The target, a DUF6950 family protein from an unclassified Rhizobium (possibly one domain of it): MGGSIVSRAGWPDDWRSRLIRFLESRERAGFEWGSRDCFLMVADAVMAMTDRDPAAELRGRYRTETGAARMLRSAGCADMRDAALILFRAIDVVDATCGTIGLIEQDGRWSLGIFCGSYFYVQSSLGLGILPRSAAALAFEVI

The starting binder, a 78-residue minibinder: PEARYVLEVKAWNRSTGTFEPPTEDHPDYPVLEALMDEASASVLTAEEALDRIDEIEREMREGTGDYGFGVLPVRLRR

Folding the sequences together gives this model.
Amino acid sequence: MGGSIVSRAGWPDDWRSRLIRFLESRERAGFEWGSRDCFLMVADAVMAMTDRDPAAELRGRYRTETGAARMLRSAGCADMRDAALILFRAIDVVDATCGTIGLIEQDGRWSLGIFCGSYFYVQSSLGLGILPRSAAALAFEVI
Amino acid sequence: PEARYVLEVKAWNRSTGTFEPPTEDHPDYPVLEALMDEASASVLTAEEALDRIDEIEREMREGTGDYGFGVLPVRLRR
């Protein structure tokens, strides 16, 4: 068991099963600012794995793209990359495993996703999209 | 009552940017075919599926080149 660089002490014993069930429940859940956007999808995954909500201070406080951007700027963040660096611990992408958070840049925009198995899951318009692990530019572990 | 899973093997298609079922023209098809055979024969718990996927992922990182595929757990509905 030892040997992990990142600590998951205090997580429920069944956190991997919780993550899988969460991803299954969201497979066809479409995008919606303020409830099922790329940030809140990852925050919900973290809450499923750990019972802690990293978005507790932001949840319910925006419902539009403009509102989301305003919340980021009020937190001192220019984009999701800045937010991830504040909320999570950066790790080498090669060390990403199930439950690791990732960042991808698509069309000039940073989006969050989560690793599980061989895939990197991101929120898309019609549900969760899957991408190869190599698509992630940065990785983070949940503290 | 524990949910049961099988493994599903997909190939990465760089032309479309999507995961697809593997085809015989894939450069690593013999390896993928063996994985697909294993996937069809095993019914796993969530933990077993993730453990097996981690093993496969480690083997790829230690092997030669990028295989361009992925393995995911698919829940059985029974």

The target's site includes helical residues R16, S17, L19, I20, E24 and R133, strand residues Y119, I130, L131 and P132, and loop residues T97, C98, G117 and S118. Every structure and binding effect here is computed rather than measured. Mutations are always in the binder, and each design is compared with the parent sequence, the best so far.

Problem 1. The starting binder has no reliable pose, so its contacts are unknown. Is K10→I/F19→Q/E47→L, in strand 1, strand 2 and helix 2, worth synthesizing for tighter binding?

Solution. No, it is predicted to bind worse. It also lacks a reliable pose, leaving the cause unclear.

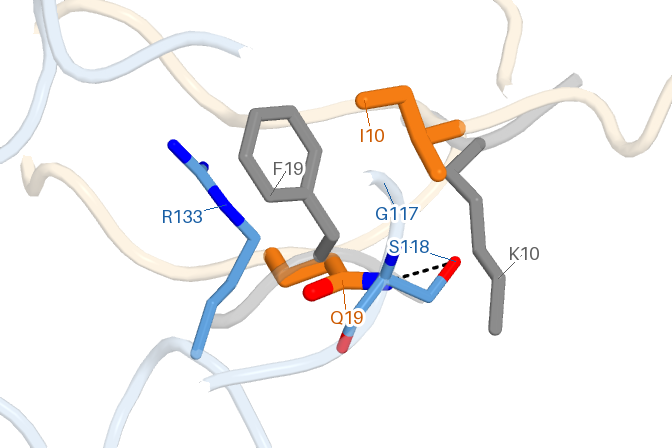
F19→Q and K10→I near target G117, S118 and R133, with the old binder laid onto the new pose (old side chains gray, new orange, target blue). Each close-up shows one of several predicted models, with close polar atoms joined by dashes; the description keeps to bonds found in a majority of the models.

Problem 2. Is E47→D/V71→I, shortening a helix 2 acid and enlarging a strand 3 side chain, a good idea or a bad one?

Solution. Neither, really: predicted binding holds steady, and the placement stays uncertain.

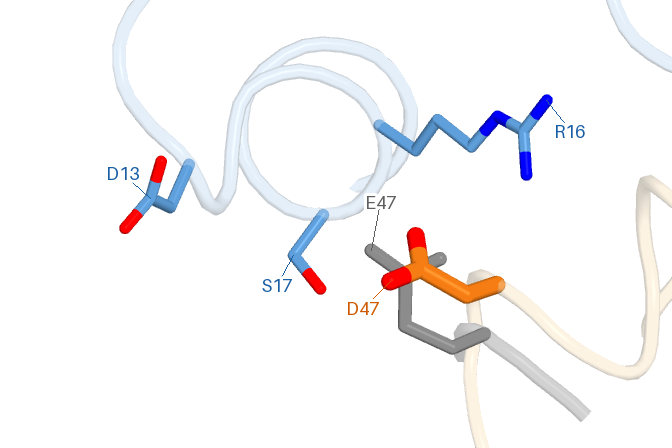
E47→D with target D13, R16 and S17.

Problem 3. Rank L50→F, in helix 2, against the parent sequence: which binds more strongly?

Solution. They look equivalent in the prediction. The aromatic ring brings no dependable pose.

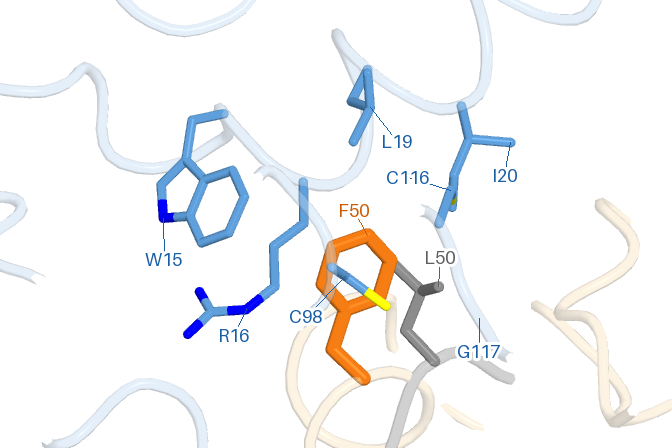
L50→F with target R16, L19, I20 and C98.

Problem 4. Would D51→S, removing a helix 2 charge, disrupt binding?

Solution. No, modelled binding looks undisturbed. The serine makes no lasting contact with the target.

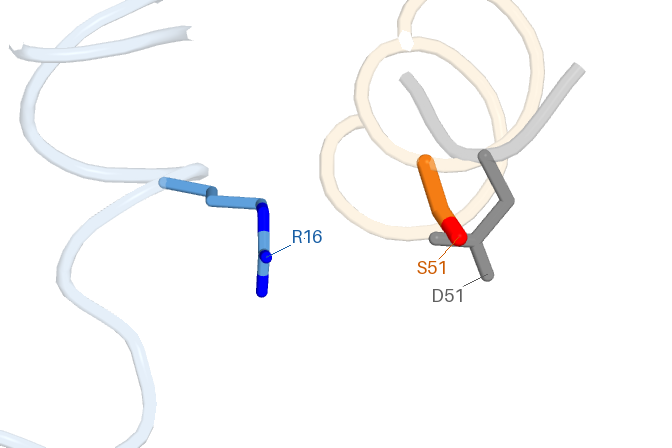
D51→S with target R16.

Problem 5. Should Y5→P/E47→L/V71→L, in strand 1, helix 2 and strand 3, go into affinity maturation?

Solution. It is optional; predicted binding seems unaffected. L47 rests against target R16 and S17, L71 forms a backbone hydrogen bond to target Y121, and P5 finds no consistent partner. These contacts bring no net gain.

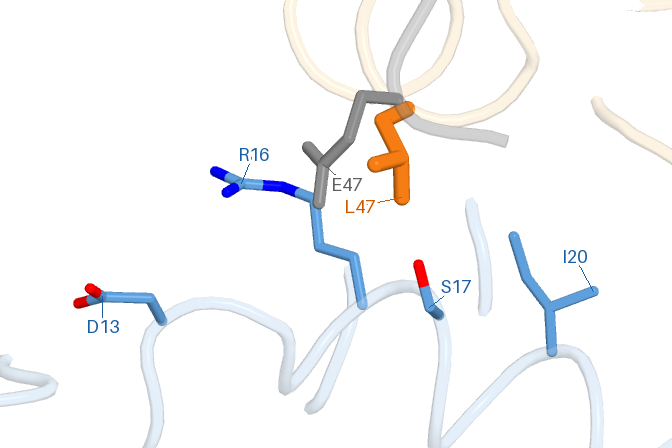
E47→L with target D13, R16, S17 and I20.

Problem 6. Can E8→Y/D51→W/R61→F, replacing charges in strand 1 and helix 2 with aromatics, out-bind the parent sequence?

Solution. No, it is predicted to fall short. Without a trustworthy pose, we cannot say why.

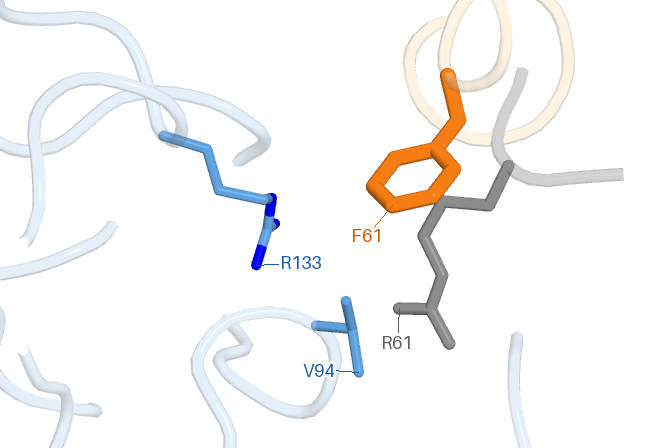
R61→F with target V94 and R133.

Problem 7. Is E47→L/L72→F, making helix 2 greasier and strand 3 bulkier, worth synthesizing?

Solution. No, we expect weaker binding, and no settled pose explains it. The starting sequence remains the parent.

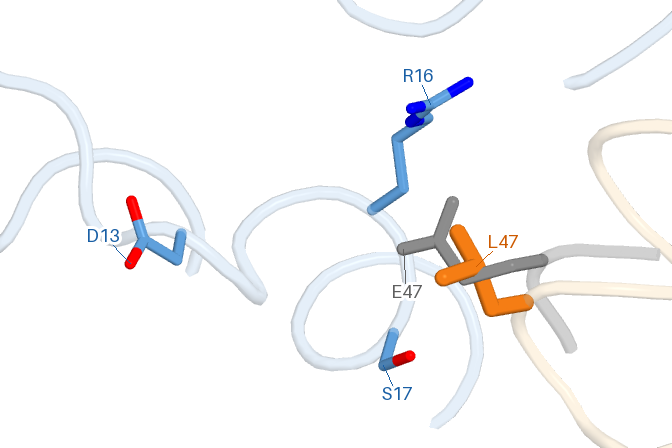
E47→L with target D13, R16 and S17.

Problem 8. D54→F/E57→D changes two helix 2 acids with no established contacts. Good idea or bad?

Solution. Good idea: predicted affinity rises, and this becomes the parent sequence. F54 lies against target T97. D57 packs against target G117, hydrogen-bonds to the S118 backbone and forms a salt bridge with R133. The shorter acid may fit this polar spot well, though the pair does not separate the two effects.

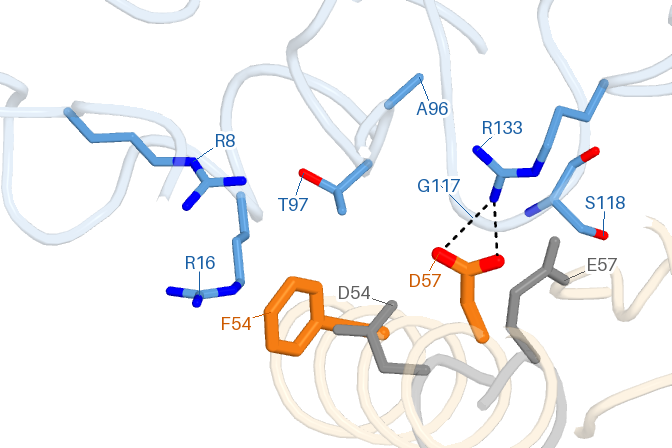
E57→D and D54→F with target T97, G117, S118 and R133.

Problem 9. Binder W12 touches target P132, binder L50 touches target R16, and the binder's loop residue D66 hydrogen-bonds to target S134. Rank W12→N/L50→M/D66→E against the parent sequence.

Solution. The parent is predicted to bind more strongly, and the pose becomes uncertain. Losing tryptophan's broad face against proline could matter, but three contacts change together.

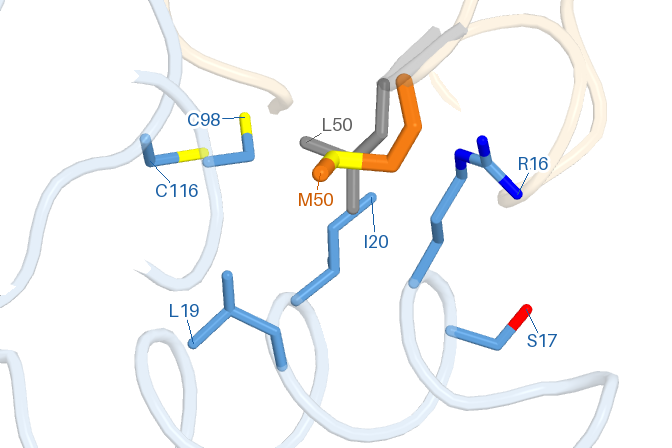
L50→M with target R16, L19, I20 and C98.

Problem 10. Binder D51 sits against target R16 in a salt bridge. Would D51→E disrupt binding?

Solution. Yes, severely in the prediction, and the pose is no longer reliable. The charge is unchanged, so perhaps the longer acid fits poorly here. Even a conservative mutation can be costly.

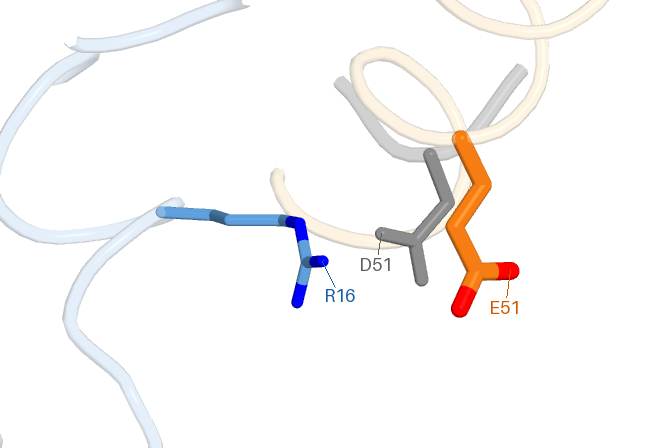
D51→E with target R16.

Problem 11. Binder F19 nestles against target Y119, I130, L131 and P132, while binder E47 only grazes target D13, D14, R16 and S17. Should F19→Y/E47→K go into affinity maturation?

Solution. No, it seems to undermine predicted binding badly, leaving no dependable pose. A hydroxyl may be unwelcome in that hydrophobic patch, or lysine may repel target R16.

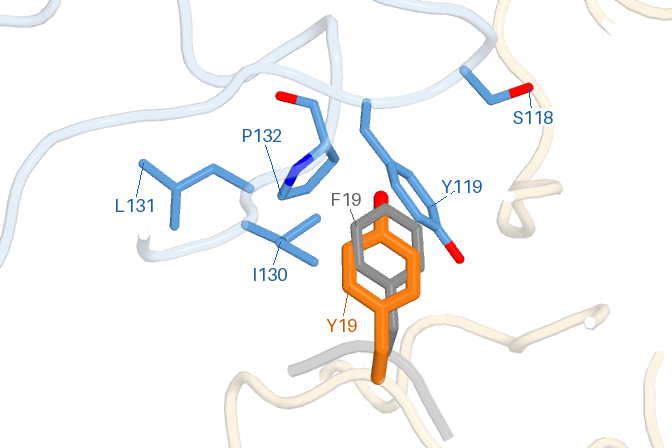
F19→Y with target Y119, I130, L131 and P132.

Problem 12. Binder E47 brushes the target's R16 region, D51 pairs with that arginine, and G70 in strand 3 skims target S118 and Y119. Can E47→D/D51→R/G70→A out-bind the parent sequence?

Solution. Yes, by prediction it can, and all three carry forward. D47 takes over the salt bridge to target R16, R51 packs against that arginine despite their like charges, and A70's methyl meets target Y119. The relocated bridge and added packing may outweigh the repulsion. E47→D accompanied no gain earlier, so context or its companions probably matter.

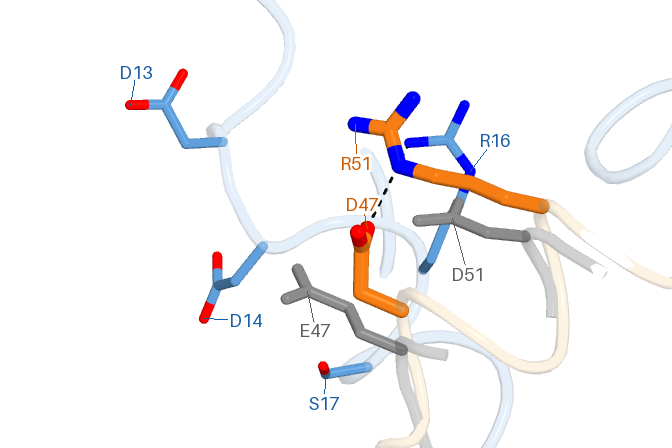
E47→D and D51→R with target D13, D14, R16 and S17.

Problem 13. Binder L50 now packs against target R16, L19 and I20, and binder D66 hardly reaches target S134. Is L50→V/D66→K worth synthesizing?

Solution. No, it is predicted to bind far worse and has no reliable pose. Valine is shorter and less suited to helices, so it may underfill this patch, although the charge reversal could contribute.

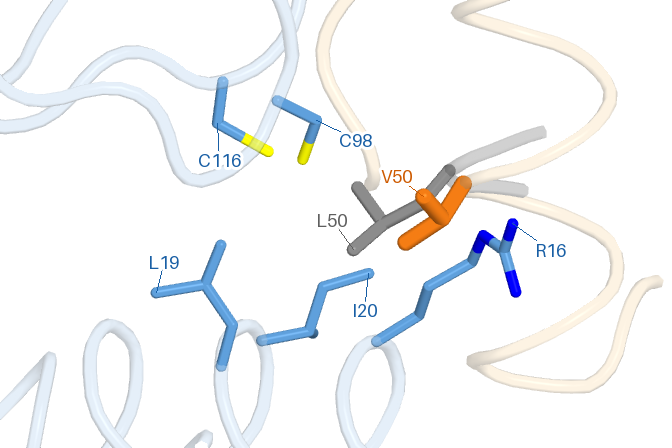
L50→V with target R16, L19, I20 and C98.

Problem 14. Binder F69, in strand 3, makes a backbone hydrogen bond to target S118. Is F69→N a good idea or a bad one?

Solution. Bad idea: predicted binding drops sharply and the pose becomes doubtful. Asparagine has the same backbone groups, so the ring presumably helps hold the strand in position.

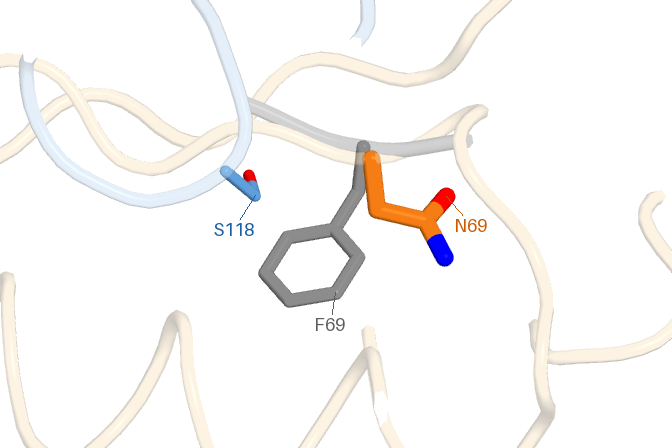
F69→N near target S118, with the variant laid onto the parent's pose.

Problem 15. Binder S40 in helix 1 and E59 in helix 2 have no regular contact with the target. Rank S40→A/E59→R against the parent sequence.

Solution. The parent binds more strongly in the model. Neither new residue engages the target, so contacts do not explain the loss.

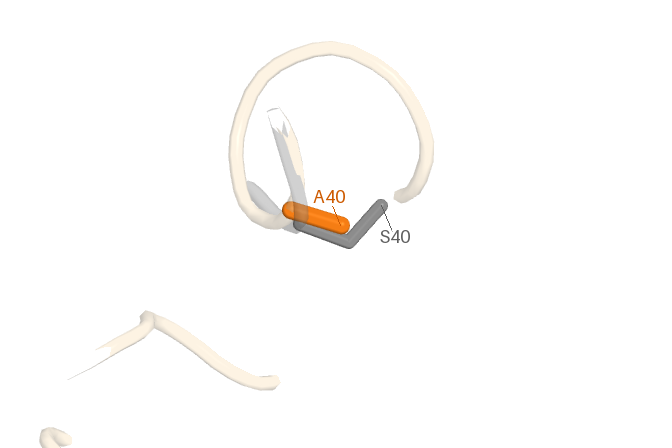
S40→A, with no target residue close enough to draw.

Problem 16. Binder F54 leans on target T97. Would F54→D, restoring the original residue, disrupt binding?

Solution. No, it greatly enhances predicted binding and gives us a new parent sequence. D54 packs against target T97 and C98 and hydrogen-bonds to the backbones of C98 and G117. A small carboxylate can accept bonds from backbone amides, which a phenyl ring cannot match. In hindsight, E57→D probably drove the earlier pair's gain.

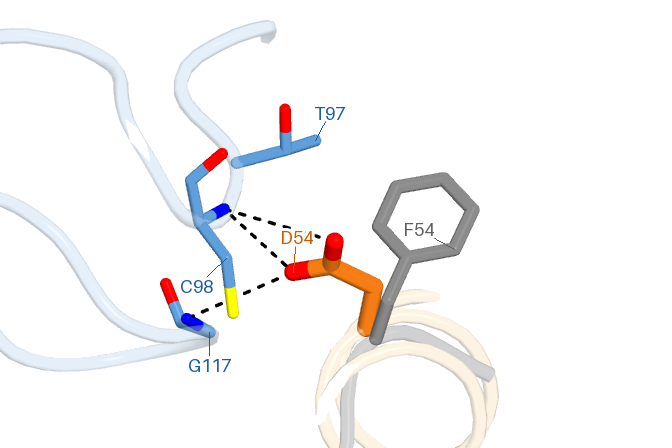
F54→D with target T97, C98 and G117.

Problem 17. In strand 3, F69 packs against target S118 and bonds to it through the backbone, while A70 and L72 touch target Y119. Should F69→I/A70→R/L72→F go into affinity maturation?

Solution. No, it is predicted to weaken binding greatly. I69 loses the hydrogen bond and only grazes target S118. R70 bonds to that serine's backbone and touches target Y119 and P132, F72 meets target Y119 and I130, and binder I53 reaches target C116. However, binder W12 loses target P132, and binder F19 loses target Y119 and L131. The bulkier side chains may crowd out these aromatic contacts.

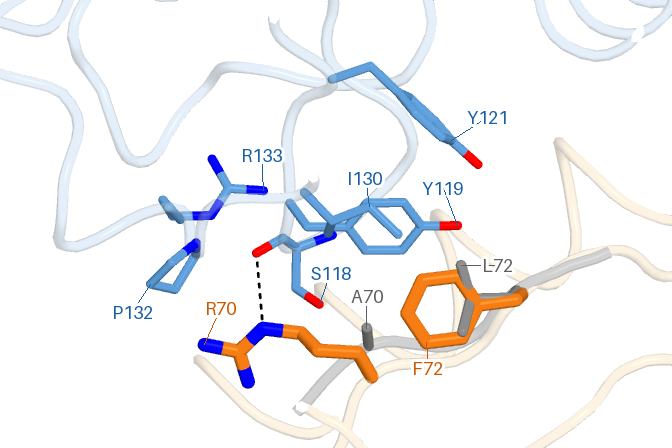
A70→R and L72→F with target S118, Y119, I130 and P132.

The best design is that of Problem 16, carrying E47→D/D51→R/E57→D/G70→A relative to the start. It has a confidently modelled interface and far stronger predicted binding: PEARYVLEVKAWNRSTGTFEPPTEDHPDYPVLEALMDEASASVLTADEALRRIDEIDREMREGTGDYGFAVLPVRLRR

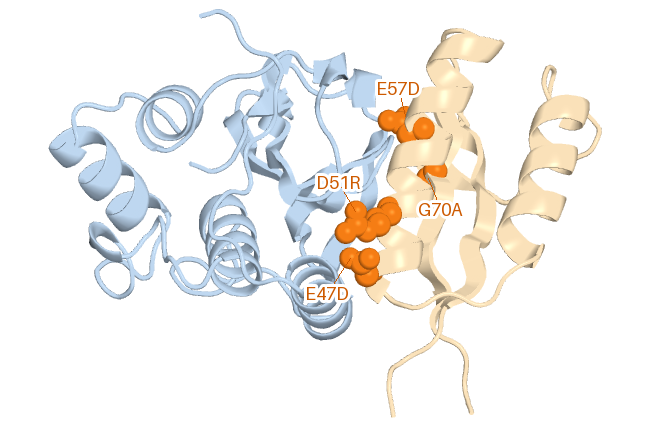
The final complex, target pale blue and binder pale orange, with side chains that differ from the start as orange spheres.

What does this target want? Along binder helix 2, the predictions favor short acids: D47 for target R16, D54 for the backbones of target C98 and G117, and D57 for target R133. Between them, binder L50 supplies hydrophobic packing against target R16, L19, I20 and C98. Binder R51 is tolerated with D47 present, though its own benefit is unproven.

Along strand 3, they favor F69 and V71 making backbone bonds to target S118 and Y119, with a small A70 and L72 against that tyrosine. Binder W12 and F19 provide aromatic cover around target P132, and binder Y5 and R75 offer polar partners to target E24.

The predictions argue against a ring at binder position 54, glutamate at 51 and asparagine at 69. Less certainly, since these come in combinations, they discourage polar groups at 12 or 19, a shorter side chain at 50, and extra bulk at 70 and 72.